# Shaping a nanobody against SYN_00105

The target is SYN_00105, a UPF0235 protein from Syntrophus: MFVIPIQERKNGVSFCVHVLPRSAKCALAGAQEGALRIKLTAPPVDGKANDECLEFLAGILGVKKGQMDIISGHTSRRKIVQIMNVPREPLENRLSTLLQDKLSGKDGRKDTASGRKA

The binder is a nanobody of 114 residues, which starts as: QVQLVETGGGLVQPGGSLRLSCTASGFTFKYAAMTWYRQAPGKQRELVAVIEAVLDTINYTDSVRGRFTISRDNTKNMVYLQMNSLKPEDTAVYYCNVVLNSSWGQGTQVTVSS

Both chains are numbered sequentially, so no antibody numbering scheme applies. All the structures and binding effects here are computed, and none has been measured.

The site centers on two target helices. The nanobody's CDR1 loop lies along the one carrying Glu55, Phe56 and Gly59, while CDR3 reaches between its end and a second helix bearing Pro90, Leu91 and Arg94. Glu52 in CDR2 forms a salt bridge with the target's Arg94, and nearby binder residues meet the target's charged C-terminal tail. Every mutation is on the binder, and each mutant is built from and compared with the best design so far.

## Around the three loops

Ala32 in CDR1 just grazes the target's Gly59. Is the A32Y mutant worth making for tighter binding? No, it is predicted to bind worse, so the alanine stays. The mutant has no reliable docked position, and a plausible reason is that a tyrosine ring cannot fit so close to the helix backbone.

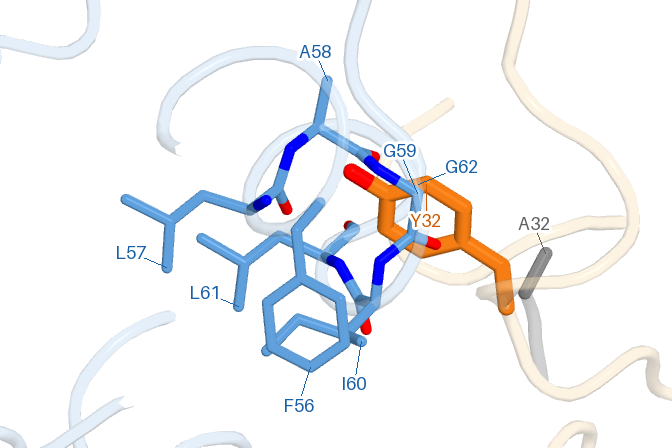
A32Y laid onto the earlier design's pose near target residues Phe56 to Gly62, with the old side chain gray, the new one orange and the target blue. The close-ups each come from a single predicted structure, whose polar contacts are dashed; the text counts only contacts that most of the models share.

Asn59 in CDR2 brushes Lys106 and Asp107 in the target's tail. Does N59F disrupt association? Yes, the prediction is worse, with no convincing placement of the binder, and the mutation is dropped. A hydrophobic ring is probably a poor partner for such charged surroundings.

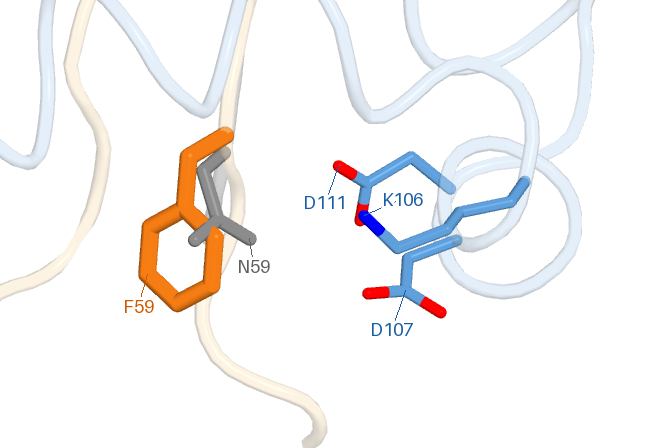
N59F with the target's Lys106, Asp107 and Asp111.

The binder's Thr28 hydrogen-bonds to the target's Glu55, Leu55 rests on Leu98, and Val99 lies against Arg94. Would T28E, L55K and V99F together strengthen the grip? No, the modelled grip weakens, the docking becomes uncertain, and none is kept. Putting a glutamate beside the target's Glu55 could be repulsive, but the blame cannot be assigned to any one mutation.

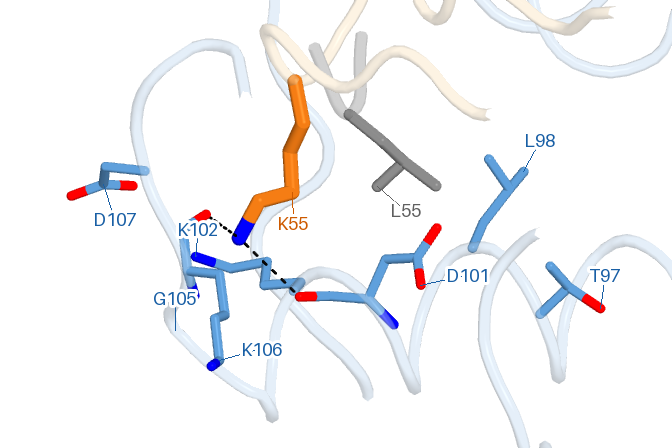
L55K with target residues including Leu98, Asp101 and Lys102.

Phe27 in CDR1 makes only glancing contact with the target's Val63. Does the F27L mutant retain less affinity? No, it is predicted to hold more, and it becomes the best design so far. Leu27 has no consistent target contact here, so the contacts do not explain the gain. Perhaps the smaller hydrophobic side chain lets the loop settle differently.

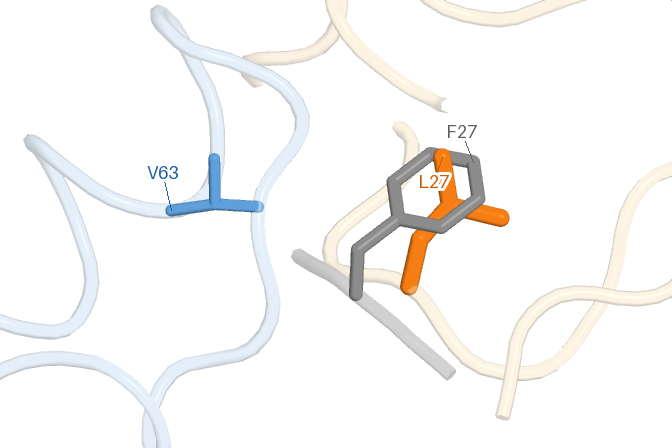
F27L with the target's Val63.

Ala33, at the end of CDR1, lightly touches the target's Gly59 and Arg94. Does A33V reduce affinity? Yes, predicted affinity falls sharply, and the mutation is discarded. No dependable complex emerges, which suggests that two extra methyl groups are too much where the loop faces both helices.

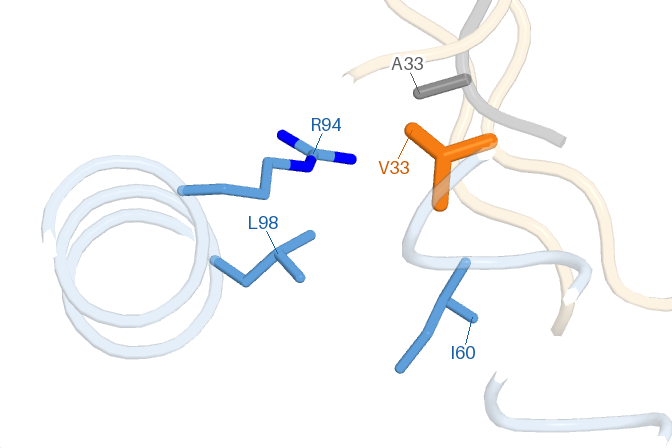
A33V with the target's Ile60, Arg94 and Leu98.

## CDR2 and the edge of CDR3

Asp56 in CDR2 now lies against the target's Arg109, close to the like charge of Asp111. Is D56N worth synthesizing? Probably not, as computed binding looks unchanged, and Asp56 stays. The binder shifts, and the asparagine finds no lasting partner. Any relief from repulsion may be offset by losing Arg109, or neither may matter much.

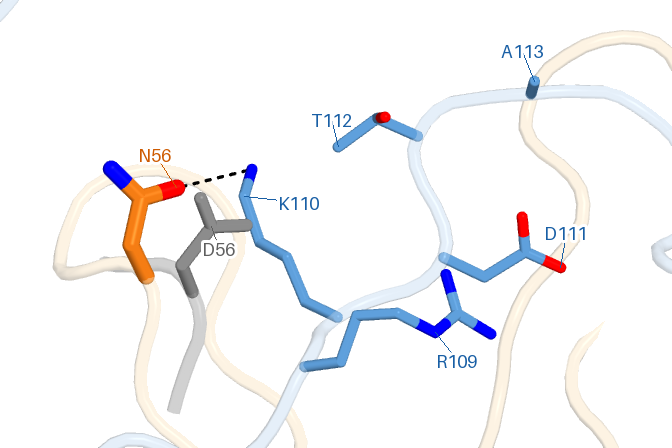
D56N with target residues Arg109 to Ala113.

Next door, Thr57 skims the target's Arg109. Does T57H disrupt association? No, association appears unaffected in the model, and the threonine is retained. The binder moves so that both His57 and Leu55 meet the target's Asp101, but these added contacts bring no evident benefit.

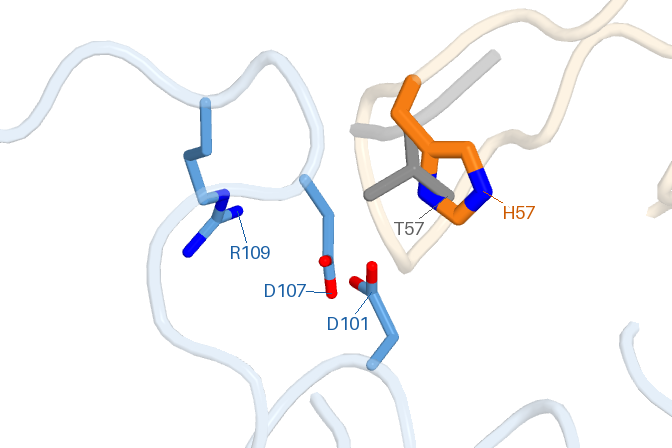
T57H with the target's Asp101, Asp107 and Arg109.

Asn101 in the binder's CDR3 is only just in reach of the target's Gly62. Would N101I strengthen the grip? No, predicted binding stays roughly where it was, and the mutation is not adopted. Ile101 leans on Gly62 and Val63, and its backbone hydrogen-bonds to that of Gly62. A richer set of contacts does not guarantee a better design.

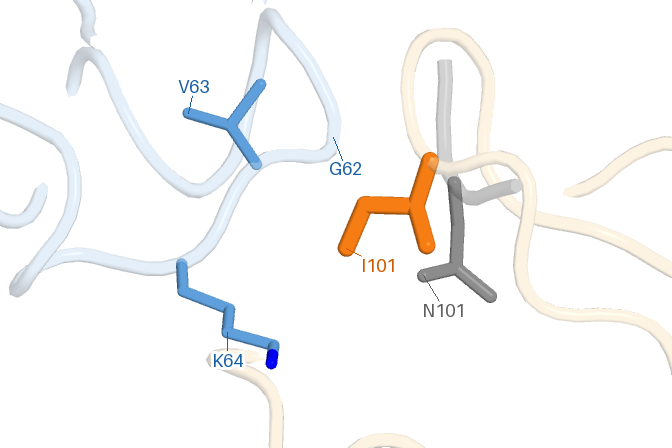
N101I with the target's Gly62, Val63 and Lys64.

Back at Asp56, beside the target's Arg109 and Asp111, D56E keeps the charge and lengthens the side chain. Does this mutant retain less affinity? No, it is expected to retain about the same, so Asp56 remains. The binder shifts again, leaving the glutamate in faint contact with the target's Lys25 and Arg109. Side-chain length seems to matter little here.

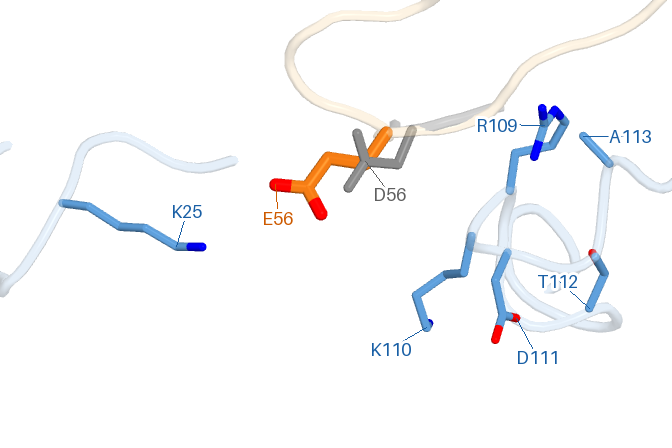
D56E with target residues including Lys25, Arg109 and Asp111.

## The helices and their flanks

Ala32 still grazes the target's Gly59. Does A32T reduce affinity? No, computed affinity rises, and this becomes the best design so far. Thr32 sits against Gly59 as the binder repositions. Its neighbor Tyr31 gains a backbone-to-backbone hydrogen bond with the target's Ile60, although Leu100 loses touch with Arg94. A small polar side chain probably suits the exposed backbone here, filling space without tyrosine's bulk.

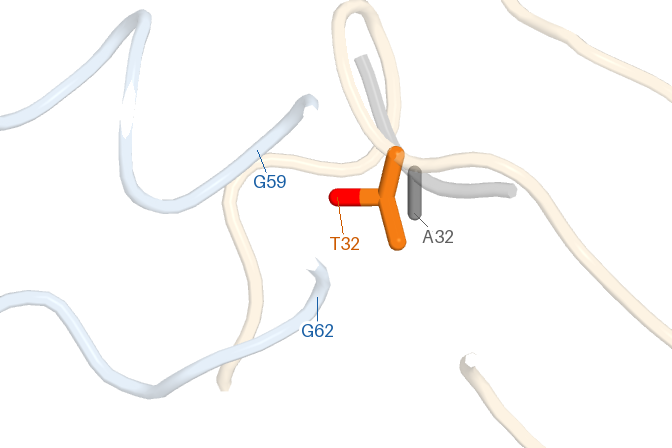
A32T with the target's Gly59 and Gly62.

Leu100 in CDR3 nestles among the target's Leu61, Val63 and Pro90. Is L100H worth making? No, it is predicted to bind far worse, and the leucine stays. The mutant cannot be docked with confidence. Histidine is flat and polar, and burying it in this greasy patch would likely leave its nitrogens without hydrogen-bond partners.

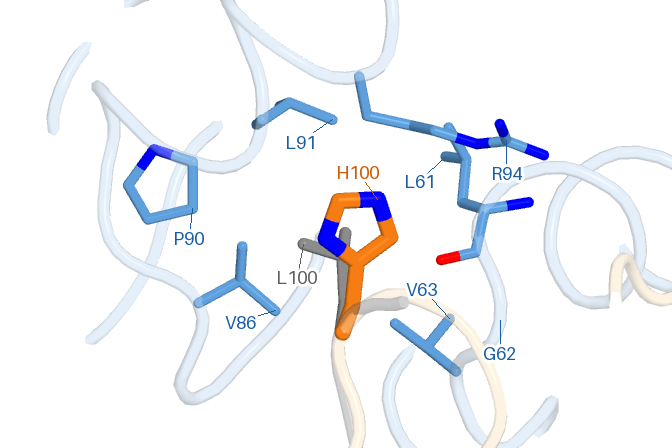
L100H laid onto the earlier design's pose, with target residues including Leu61, Val63, Pro90 and Leu91.

Ile58 in CDR2 rests against Lys110 in the target's tail. Does I58T disrupt association? Yes, severely in the prediction, and it is rejected. No reliable binding arrangement remains. The Lys110 contact hardly explains so large a loss, so the isoleucine may also help hold CDR2 in shape.

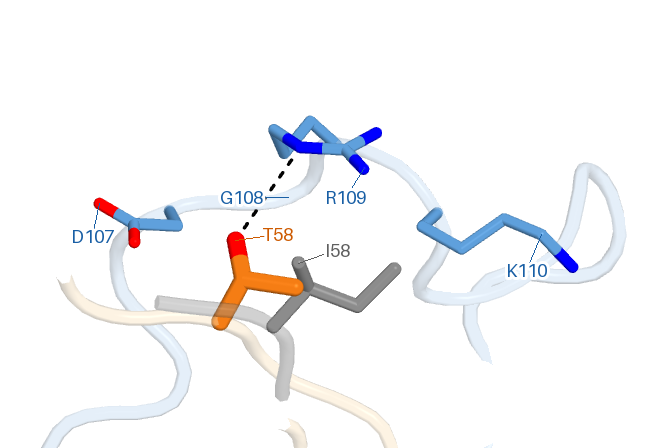
I58T with target residues Asp107 to Lys110.

In CDR2, Leu55 lies on the target's Leu98 and Asn59 brushes Lys106 and Asp107, while Val98 in CDR3 sits on Gly62. Would L55T, N59R and V98T together strengthen the grip? Yes, the modelled grip is stronger, and all three are carried forward.

The binder shifts, with Thr55 meeting the target's Asp101 and Arg59 forming a salt bridge to it. Thr98 keeps valine's contact with Gly62 and adds a hydrogen bond to its backbone. Leu100 picks up Leu91 and Arg94, although Val54 leaves Phe56 and Glu52 comes near the like charge of Asp101. The new polar pairings could explain the gain, but no mutant separates their contributions.

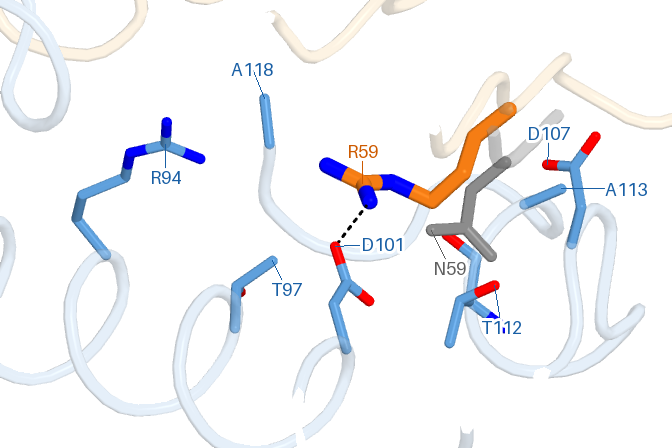
N59R with target residues including Arg94, Thr97 and Asp101.

## CDR1 and the neighboring loop

Ala33 remains in light contact with the target's Gly59 and Arg94. Does the A33G mutant retain less affinity? No, it is predicted to hold more, and it takes over as the best design so far. Glycine touches the same residues just as lightly, and the changes appear elsewhere: Leu27 reaches the target's Val63 and Leu100 reaches Val86, while Thr32 packs less against Gly59. Taken with the valine result, this suggests the loop seats best with minimal bulk or extra backbone freedom here.

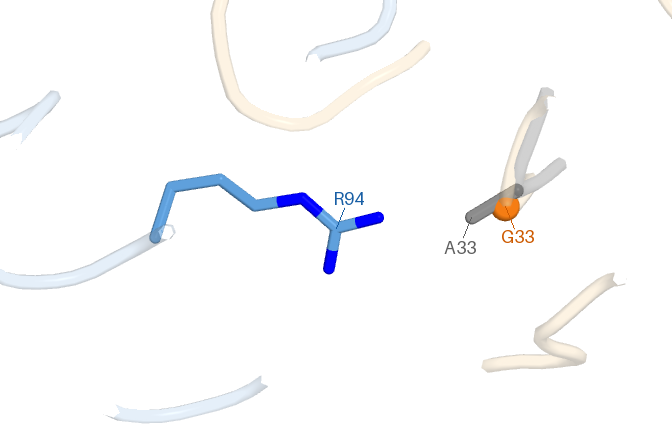
A33G with the target's Arg94.

Tyr31 in CDR1 spreads across the target's Cys26, Phe56 and Gly59. Does Y31R reduce affinity? Yes, the computed drop is large, and the tyrosine stays. The mutant has no trustworthy position on the target. A ring can cover the flat spot that a glycine leaves on a helix, which a flexible, charged arginine probably cannot do as well.

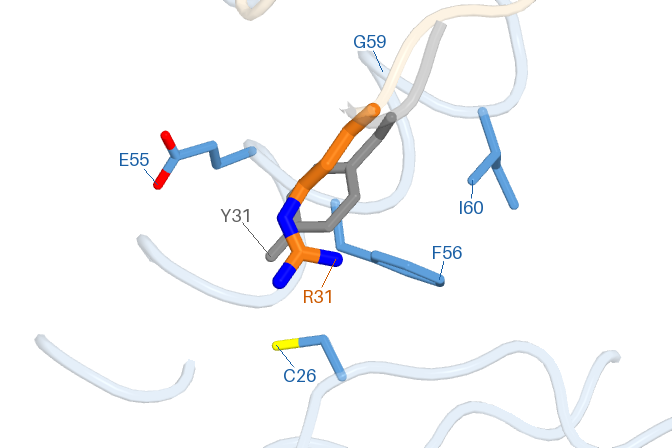
Y31R laid onto the earlier design's pose, with target residues including Cys26, Phe56 and Gly59.

By now, Thr32 hydrogen-bonds to the backbone of the target's Gly59. Is T32I worth synthesizing? No, it is expected to bind much worse, so Thr32 is kept. Isoleucine makes only marginal contact with Gly59. It branches as threonine does but is larger and has no hydroxyl, so the lost hydrogen bond and added bulk may both count.

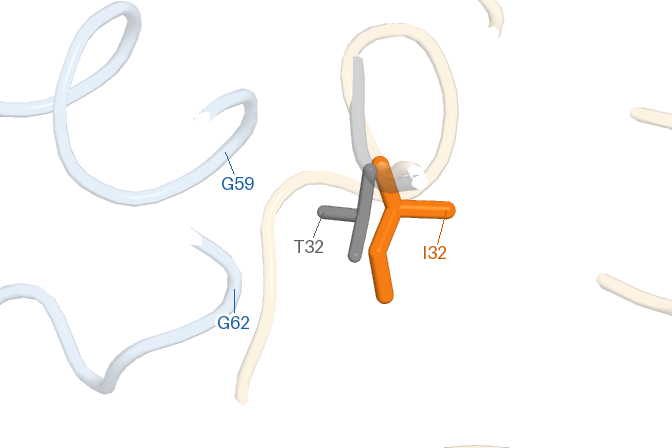
T32I with the target's Gly59 and Gly62.

Leu27 now lies against the target's Gly62 and Val63. Does L27P disrupt association? Yes, predicted association suffers badly, and the leucine remains. Proline gives up those contacts and merely brushes the target's Glu55. The binder's Thr28 moves onto Gly59, and Gln1 replaces Val2 against Lys64. Proline's constrained backbone probably reshapes the start of CDR1.

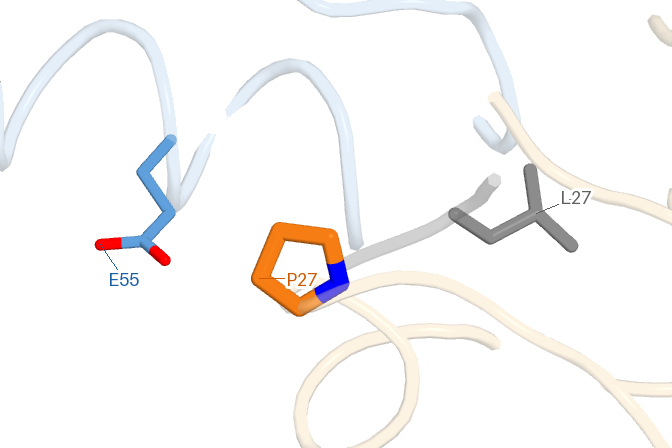
L27P with the target's Glu55, the old binder laid onto the new pose.

Asp56 in CDR2 has no persistent target contact in the best design so far. Would D56N strengthen the grip in this setting? No, modelled binding again stays about level, and the mutation is left out. Asparagine finds no regular partner either, consistent with a position that contributes little.

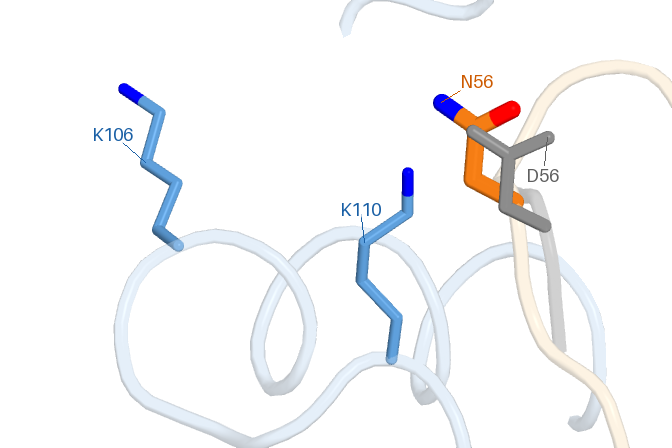
D56N with the target's Lys106 and Lys110.

## What this target wants

The best design overall carries F27L, A32T, A33G, L55T, N59R and V98T. It has a confidently modelled interface and is predicted to bind far better than the starting nanobody.

Its sequence is: QVQLVETGGGLVQPGGSLRLSCTASGLTFKYTGMTWYRQAPGKQRELVAVIEAVTDTIRYTDSVRGRFTISRDNTKNMVYLQMNSLKPEDTAVYYCNTVLNSSWGQGTQVTVSS

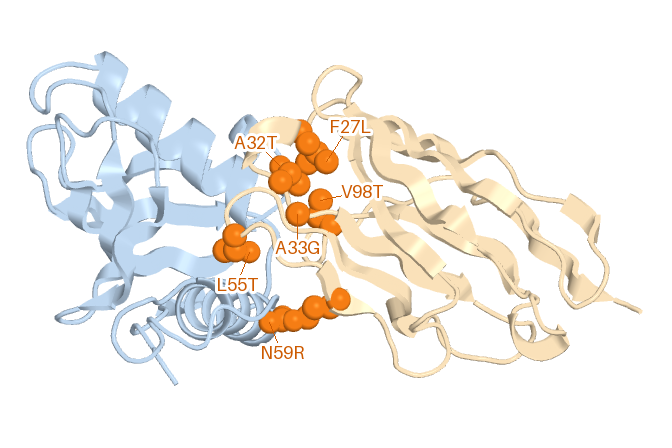
The final complex, with the target pale blue, the binder pale orange and the side chains that differ from the start as orange spheres.

The predictions favor a close fit along the target's Gly59 helix. In CDR1, that means aromatic Tyr31 over Cys26, Phe56 and Gly59, a small hydroxyl-bearing Thr32 for the Gly59 backbone, and glycine at 33. Leucine at 27 covers the target's Gly62 and Val63. In CDR3, hydrophobic Leu100 fills the patch formed by Leu61, Val63, Val86, Pro90, Leu91 and Arg94.

Around this core, the models favor polar partners. The binder's Glu52 pairs with Arg94, though it is never varied. Thr55 and Arg59 meet Asp101, and Thr98 bonds to the Gly62 backbone, but those three are supported only as a set. Ile58 is worth preserving even without a clear final contact, while the substitutions tried at binder positions 56, 57 and 101 make little predicted difference.

The predictions argue against large side chains at 32, added bulk at 33, proline at 27, arginine at 31, threonine at 58, phenylalanine at 59 and a polar ring at 100. Contacts with the target's tail come and go and are absent from the final interface, so the two helices and their adjoining loops look like the better place to build.